# Reading a minibinder's interface with an OmpR/PhoB-type domain-containing protein

The starting design is an 80-residue minibinder that lays two helices against its target, an OmpR/PhoB-type domain-containing protein from Nautiliaceae.

Starting design: NEEDELKKMKRKANAIISFLSDYLKRNGISAKVLDNGKIEFRFKNGESFFFSGKDAKAVLAALEELREELIDEYYERYLQ

Target, possibly one domain of the full protein: MKILCFTPFDLKLKKFDCMYALDENDFYEKILNRKYDVIIVSFDFYSEFINIKDYVHSTVVFLNSYCDSFIYKKVLEVGDYCYTYAEFDKFFLRLEYLQKKILKSKSTVYKRDNLLYNFNTNELYIDSKPVKLSSAENELLKTLIKNKNTYLSKEDILMECDSIESIDSIKVLISHLRKLGIEIENQKNLGYKIKEKE

Predicted structure:
Amino acid sequence: MKILCFTPFDLKLKKFDCMYALDENDFYEKILNRKYDVIIVSFDFYSEFINIKDYVHSTVVFLNSYCDSFIYKKVLEVGDYCYTYAEFDKFFLRLEYLQKKILKSKSTVYKRDNLLYNFNTNELYIDSKPVKLSSAENELLKTLIKNKNTYLSKEDILMECDSIESIDSIKVLISHLRKLGIEIENQKNLGYKIKEKE
Amino acid sequence: NEEDELKKMKRKANAIISFLSDYLKRNGISAKVLDNGKIEFRFKNGESFFFSGKDAKAVLAALEELREELIDEYYERYLQ
Repeated sequence: MKILCFTPFDLKLKKFDCMYALDENDFYEKILNRKYDVIIVSFDFYSEFINIKDYVHSTVVFLNSYCDSFIYKKVLEVGDYCYTYAEFDKFFLRLEYLQKKILKSKSTVYKRDNLLYNFNTNELYIDSKPVKLSSAENELLKTLIKNKNTYLSKEDILMECDSIESIDSIKVLISHLRKLGIEIENQKNLGYKIKEKE
Repeated sequence: NEEDELKKMKRKANAIISFLSDYLKRNGISAKVLDNGKIEFRFKNGESFFFSGKDAKAVLAALEELREELIDEYYERYLQ
């Protein structure tokens, strides 16, 4: 979970991957040049945030010294959460929740380039369009993604994929997946692995 | 320049005092930053102490250290 902070002081978010904006120009530059999962901004900088809100696709958490109904209404027009600095315990727990949600979402979905595979629905999308897979193709793809750091032998694949009835079918299924644009390595005596991005 | 630095100091001081407000209240202290950059500590008995210039900077630095200690304690207990 990548966080950008624009606050009057260092929040000491030791458990999180955090970057701090030095001033409003640095805040604009960082927002425009990177994607962040969470943006934490002091309400003191509400106007600076408003100027670039259309470029923000992150969860937005506002911090302020106080939070009355007026402040809360302004925050909810453009952001997701508001906390006072005195509520640091609730704020830290909110960040923990957001991190778990993002990690859970990443483990549910495999995304690479134009490919998206959803483990919950067993659906493959290419260029945001659904692609129909046979049961054998689906099980093979799922197994390769789950073991993306390891070569799988044909025997390993047969053990993991109930819909694959023979070793001979594996080469055909791999060829079909490659035609869809899925990069699959073959190493002699080790087997198949999805090619990793370096 | 001086006005910008005062504004920056007041924002930082207000945020730190807000962070510490429950801790200070438990110790009988209400703190706030005045428009001129002075820091006021008000005790439950109605007495007030004002810190300015060098003393205000020293108080703010001490409050920053306290905030960091409380964050470290919180991480040790609840977010590790």

On binder helix 1, K12, A15 and I16 gather around target F9, while F19 meets target Y85 and F88. On helix 2, R67 also reaches F9; I71, Y74, Y75 and L79 rest against target F92; and E68 and D72 form salt bridges with target K12 and K14, respectively.

All structures and binding outcomes here are computed estimates, not measurements. Each design makes one change to the parent, the best binder so far.

## 1. D22K

How is binding affected by D22K?

Result: Positively, in the prediction, and this design becomes the parent. Both the old aspartate and the new lysine, on helix 1, only graze target A86. The charge flips from negative to positive, but the contacts do not explain the gain.

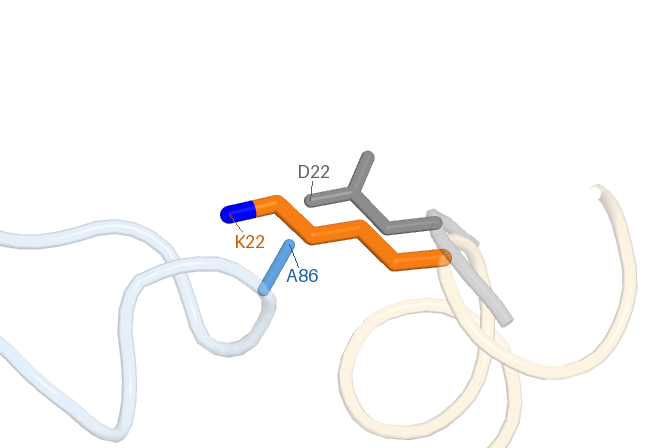
D22K beside target A86, with the old side chain gray, the new one orange and the target blue. Throughout, dashed lines are the polar contacts of just the one model drawn; the text goes by what most predictions agree on, which may be fewer bonds.

## 2. F19Y

Is F19Y a neutral change as far as binding goes?

Result: No, it is predicted to be highly detrimental, and the parent stays. The phenylalanine on helix 1 nestles among target F9, L11, Y85 and F88. With tyrosine, the binder cannot be placed reliably, perhaps because a polar hydroxyl is costly to bury in such a hydrophobic patch.

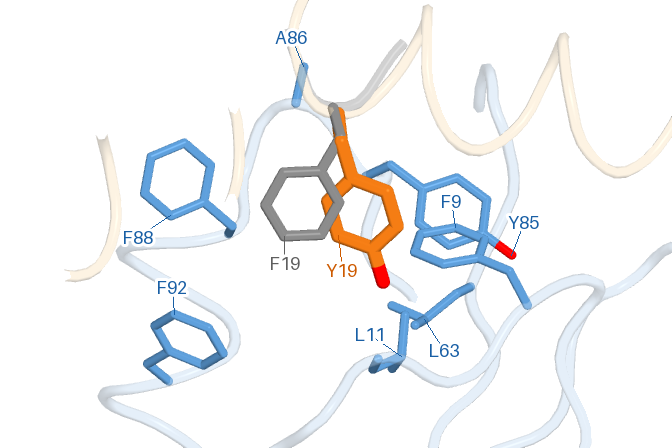
F19Y laid onto the parent's pose, among target residues including F9, L11, Y85 and F88.

## 3. I16L

True or false: with I16L, the binder no longer binds as well as the parent.

Result: False; it is expected to bind about as well, and the parent keeps I16. Either isomer reaches from helix 1 to target F9, suggesting that the exact branching matters little. Elsewhere, the binder gains hydrogen bonds to target D44 and S65, while its I71 leaves target F92.

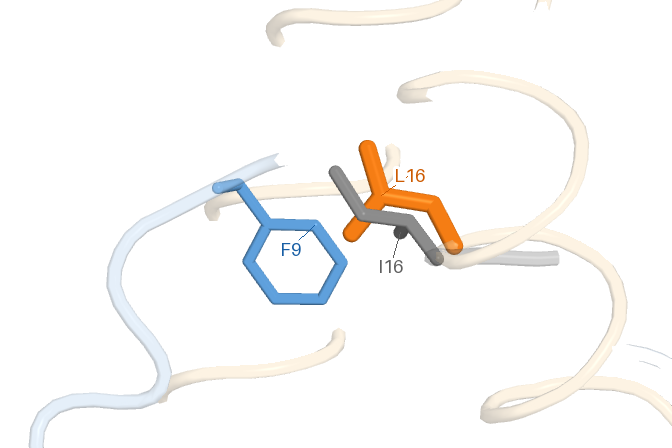
I16L next to target F9.

## 4. E64V

How would E64V change the interaction with the target?

Result: It would weaken it greatly, by the prediction, so E64 stays. This helix 2 glutamate only brushes target F9, yet valine leaves no dependable model of the complex. So slight a contact does not explain the loss; valine's poorer fit to helices is one possibility.

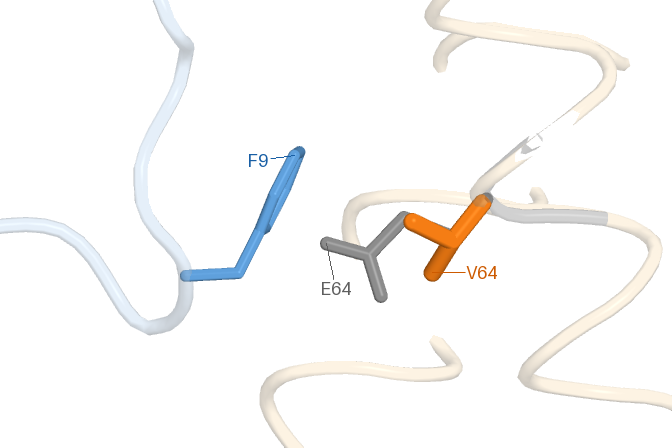
E64V overlaid on the parent's pose, near target F9.

## 5. I16W

True or false: I16W would boost the binder's affinity for the target.

Result: False; predicted affinity falls steeply, and the change is dropped. Isoleucine lies against target F9, whereas the tryptophan design has no clear binding position. Since leucine is tolerated, the space probably suits a medium aliphatic side chain and cannot hold a bulky double ring.

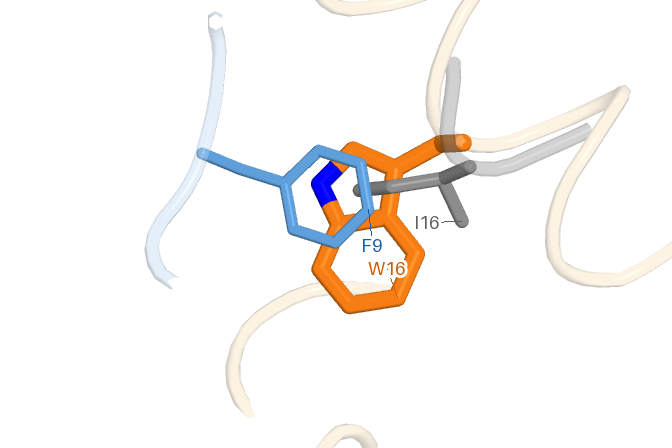
I16W with target F9.

## 6. L79A

A basic question: what does L79A do to affinity?

Result: It sharply reduces computed affinity, so L79 remains. Near the end of helix 2, leucine lightly touches target F92, L93 and E96; with alanine, the binder's placement becomes uncertain. Leucine may shelter the interface edge, though these faint contacts hardly account for so large an effect.

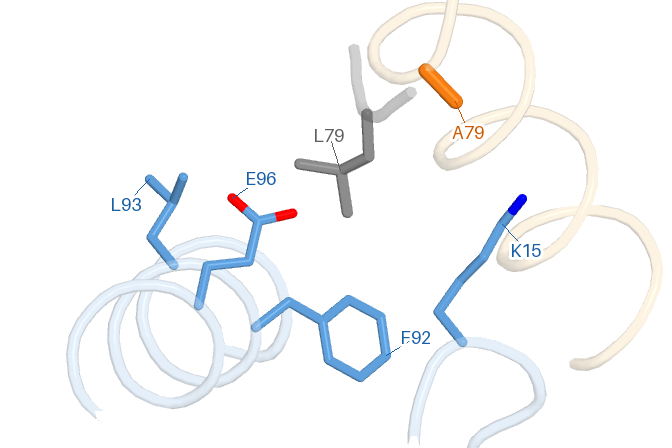
L79A laid onto the parent's pose, with target K15, F92, L93 and E96.

## 7. K12L

How is binding affected by K12L in the binder?

Result: Negatively, as modelled, and the parent keeps its lysine. Both side chains lean from helix 1 onto target F9, and the binder even adds contacts elsewhere with target P8, D44 and F45. The contacts leave the decline unexplained, though the lost positive charge may matter.

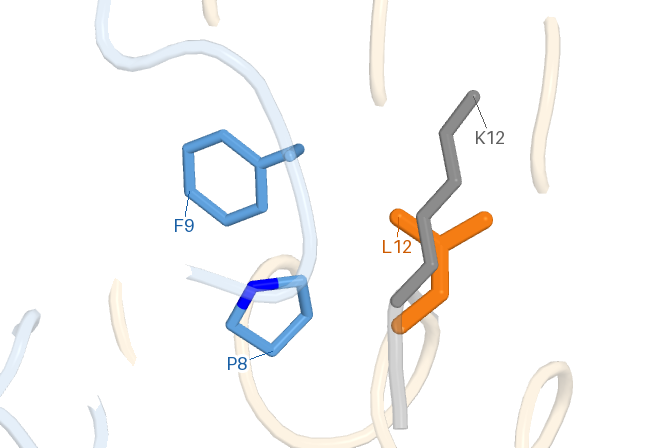
Binder K12L beside target P8 and F9.

## 8. R67K

Is R67K neutral for binding?

Result: No, it is predicted to be detrimental and is not kept. Arginine on helix 2 lies against target F9 and L11 and hydrogen-bonds to the L11 backbone. Lysine retains F9 but leaves L11, bonding to the backbone of target D10 instead. With the charge unchanged, lost L11 packing is a plausible cause, although other contacts shift too.

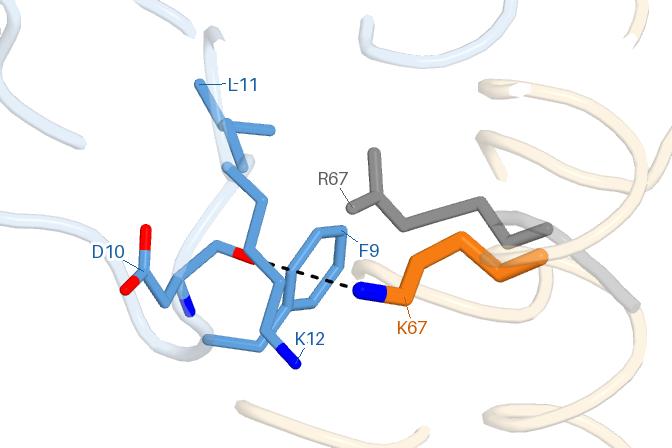
R67K with target F9, D10, L11 and K12.

## 9. I71K

True or false: with I71K, the binder holds the target less well than the parent does.

Result: True, it is expected to bind far less well, and I71 stays. This helix 2 isoleucine sits against target F88 and F92, while the lysine design yields no trustworthy arrangement. Those aromatic rings probably offer too little compensation for burying a charge.

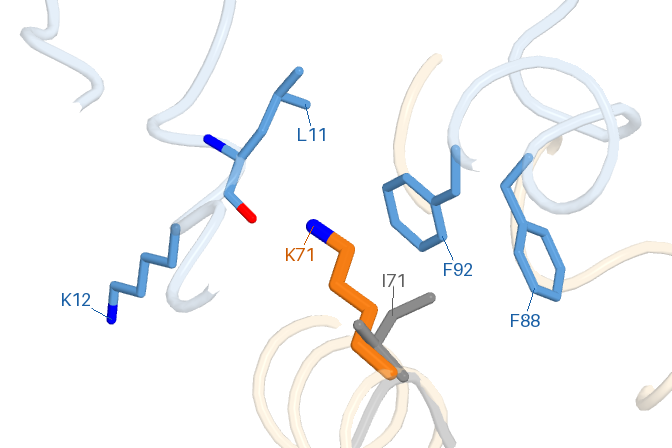
I71K superimposed on the parent's pose, with target L11, K12, F88 and F92.

## 10. R67Y

How would R67Y change the interaction with the target?

Result: It would strengthen it, according to the prediction, and the new parent carries both D22K and R67Y. Tyrosine preserves arginine's packing against target F9 and L11 and its hydrogen bond to the L11 backbone. A rigid ring may suit this hydrophobic surface better than a flexible, charged chain. Elsewhere, binder R11 and Y75 gain hydrogen bonds to the target backbone, while I71 loses touch with target F92.

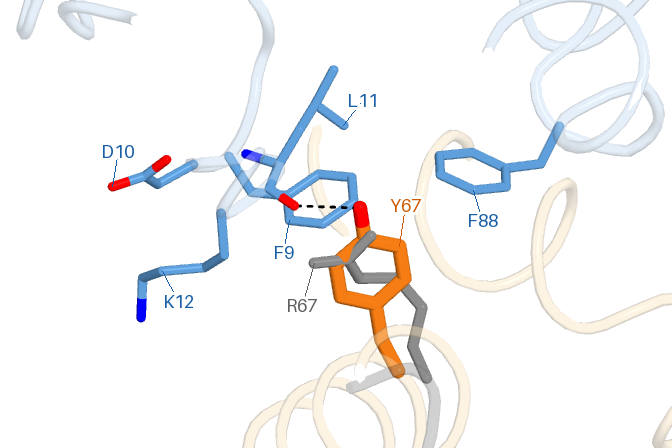
R67Y among target F9, D10, L11, K12 and F88.

## 11. A15T

True or false: A15T would raise affinity for the target.

Result: False; computed affinity goes down, so A15 is retained. Threonine keeps alanine's contacts with target F9 and Y85 and adds P8. However, binder S18 loses its hold on target S65, and binder R11 its hydrogen bond to target D44. Despite gains elsewhere, the extra bulk may nudge helix 1 out of position.

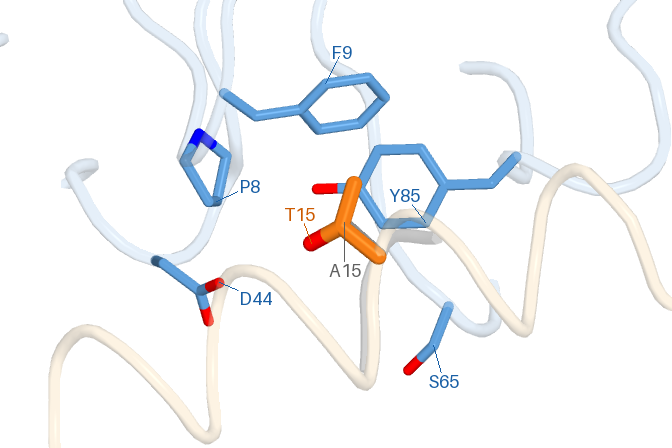
A15T with target P8, F9, D44, S65 and Y85.

## 12. Y78L

What does Y78L do to affinity for the target?

Result: It leaves predicted affinity about the same, and the parent stands. Tyrosine, late in helix 2, touches target F92 and E96 and hydrogen-bonds to the latter. Leucine keeps only F92, suggesting that the bond adds little.

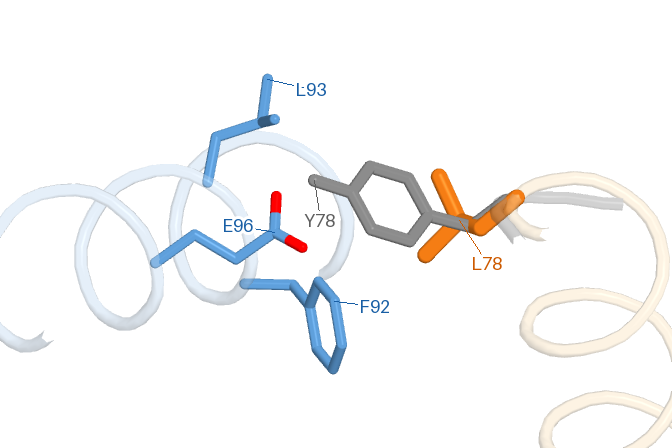
Y78L near target F92, L93 and E96.

## 13. Y78K

How is binding affected by Y78K?

Result: It isn't, really, in the prediction, so Y78 stays. Lysine still rests on target F92 and replaces the hydrogen bond to E96 with a salt bridge. Tyrosine, leucine and lysine all offer F92 some hydrocarbon surface, which may be enough here.

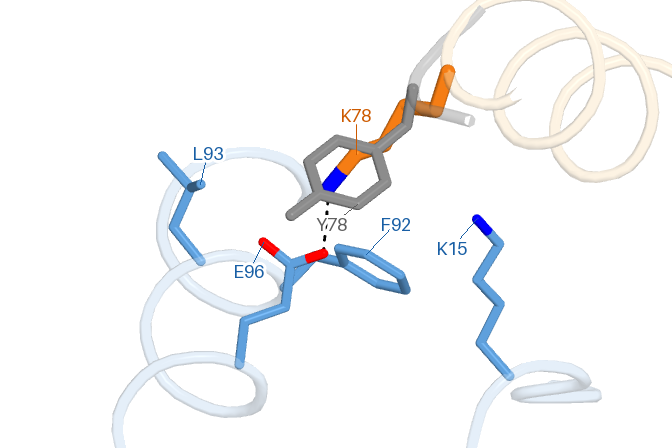
Y78K with target K15, F92, L93 and E96.

## 14. E68Y

Is E68Y a neutral change for binding?

Result: Yes, roughly neutral as computed, and the parent is unchanged. Glutamate on helix 2 forms a salt bridge with target K12. Tyrosine gives that up, but still lies along the lysine and hydrogen-bonds to the backbone of target D10, apparently an even trade.

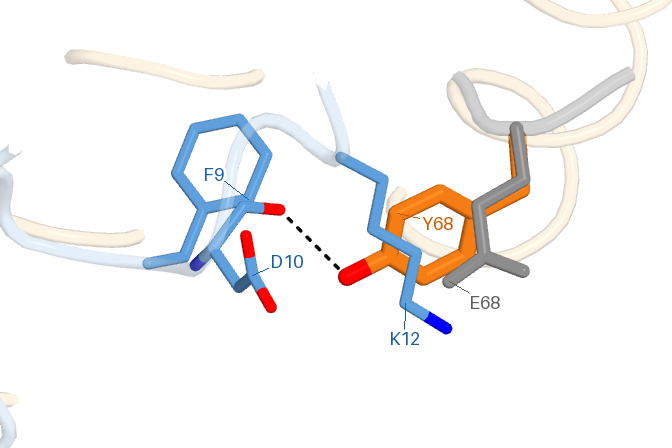
E68Y beside target F9, D10 and K12.

## 15. Y75T

True or false: with Y75T, the binder no longer binds as well as the parent.

Result: False; modelled binding is about as good, though the change is not adopted. Tyrosine on helix 2 contacts target K14, K15 and F92 and bonds to the backbone of target K12. Threonine merely skims K15 and F92. A new hydrogen bond from binder Y74 to the backbone of target D89 may help compensate.

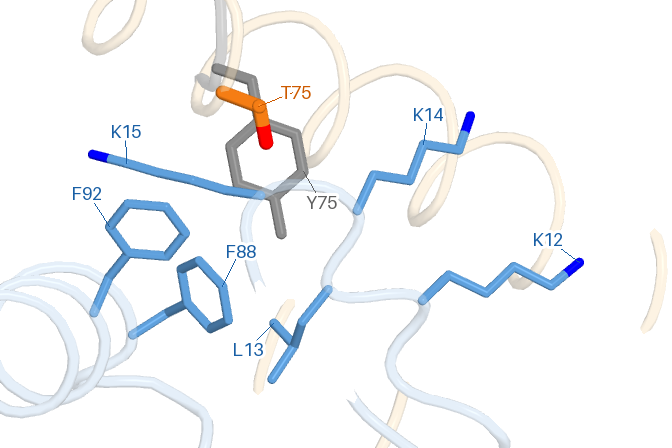
Y75T with target residues including K12, K14, K15 and F92.

## 16. Y67W

How would Y67W change the interaction?

Result: It is predicted to weaken it severely, so Y67 remains. Tryptophan keeps the contact with target F9 and the bond to the L11 backbone, but no longer packs against L11, and binder Y78 slips off target F92. Lysine also loses L11 packing and fares worse, which suggests that this fit matters more than aromatic character alone.

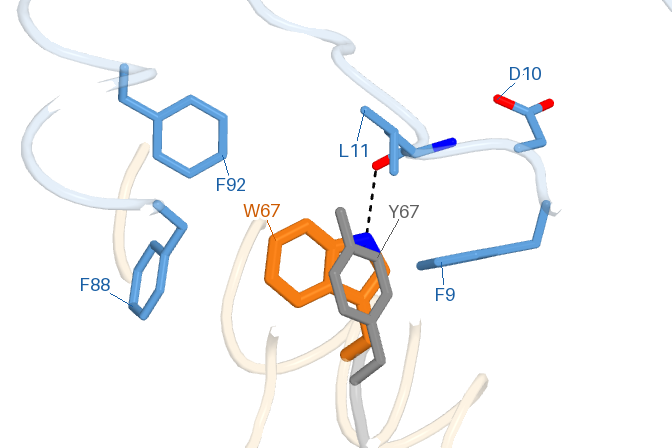
Y67W among target F9, D10, L11, F88 and F92.

## 17. R11Y

True or false: R11Y would boost the binder's affinity.

Result: False; predicted affinity stays about level, and the parent keeps R11. From helix 1, both side chains cover target P8, D44 and F45, but only arginine hydrogen-bonds to the D44 backbone. Covering this surface seems to count for more than the bond or the charge.

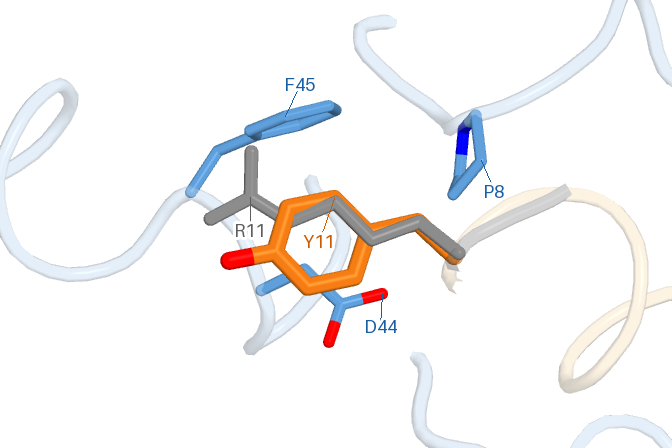
R11Y against target P8, D44 and F45.

## 18. I71V

Put simply, what does I71V do to affinity?

Result: It leaves computed affinity essentially alone, and I71 is kept. Valine still reaches target F88, although binder Y75 loses its bond to the backbone of target K12. Given the outcome with lysine, staying nonpolar appears more important here than exact size.

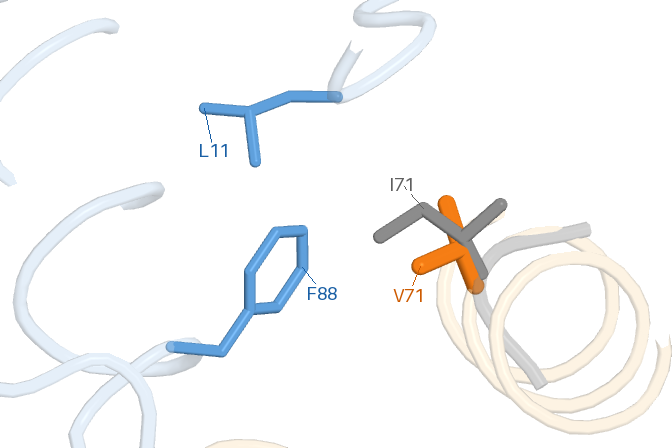
I71V beside target L11 and F88.

## What this target wants from a binder

The best overall is design 10, which carries D22K and R67Y. It is predicted to bind far better than the starting design, and its interface is modelled with confidence.

Its sequence: NEEDELKKMKRKANAIISFLSKYLKRNGISAKVLDNGKIEFRFKNGESFFFSGKDAKAVLAALEELYEELIDEYYERYLQ

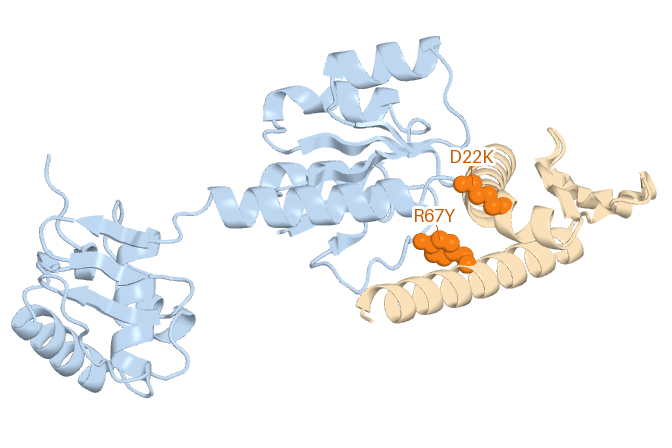
The whole final complex, with the target pale blue, the binder pale orange and the side chains changed by D22K and R67Y as orange spheres.

The predictions favor a close hydrophobic fit over target F9, L11, Y85 and F88. On the binder, that means a small alanine at 15, isoleucine or leucine at 16, phenylalanine at 19, and isoleucine or valine at 71. Position 67 does best with tyrosine, which both lies against target L11 and bonds to its backbone. The predictions also favor lysine at 12 and 22, glutamate at 64 and leucine at 79, for reasons the contacts leave unclear.

Binder positions 11, 68, 75 and 78 accept the alternatives tried, with no clear predicted gain. The changes to avoid in the central patch are extra bulk at 15, tryptophan at 16 or 67, an added hydroxyl at 19, and lysine at 67 or 71.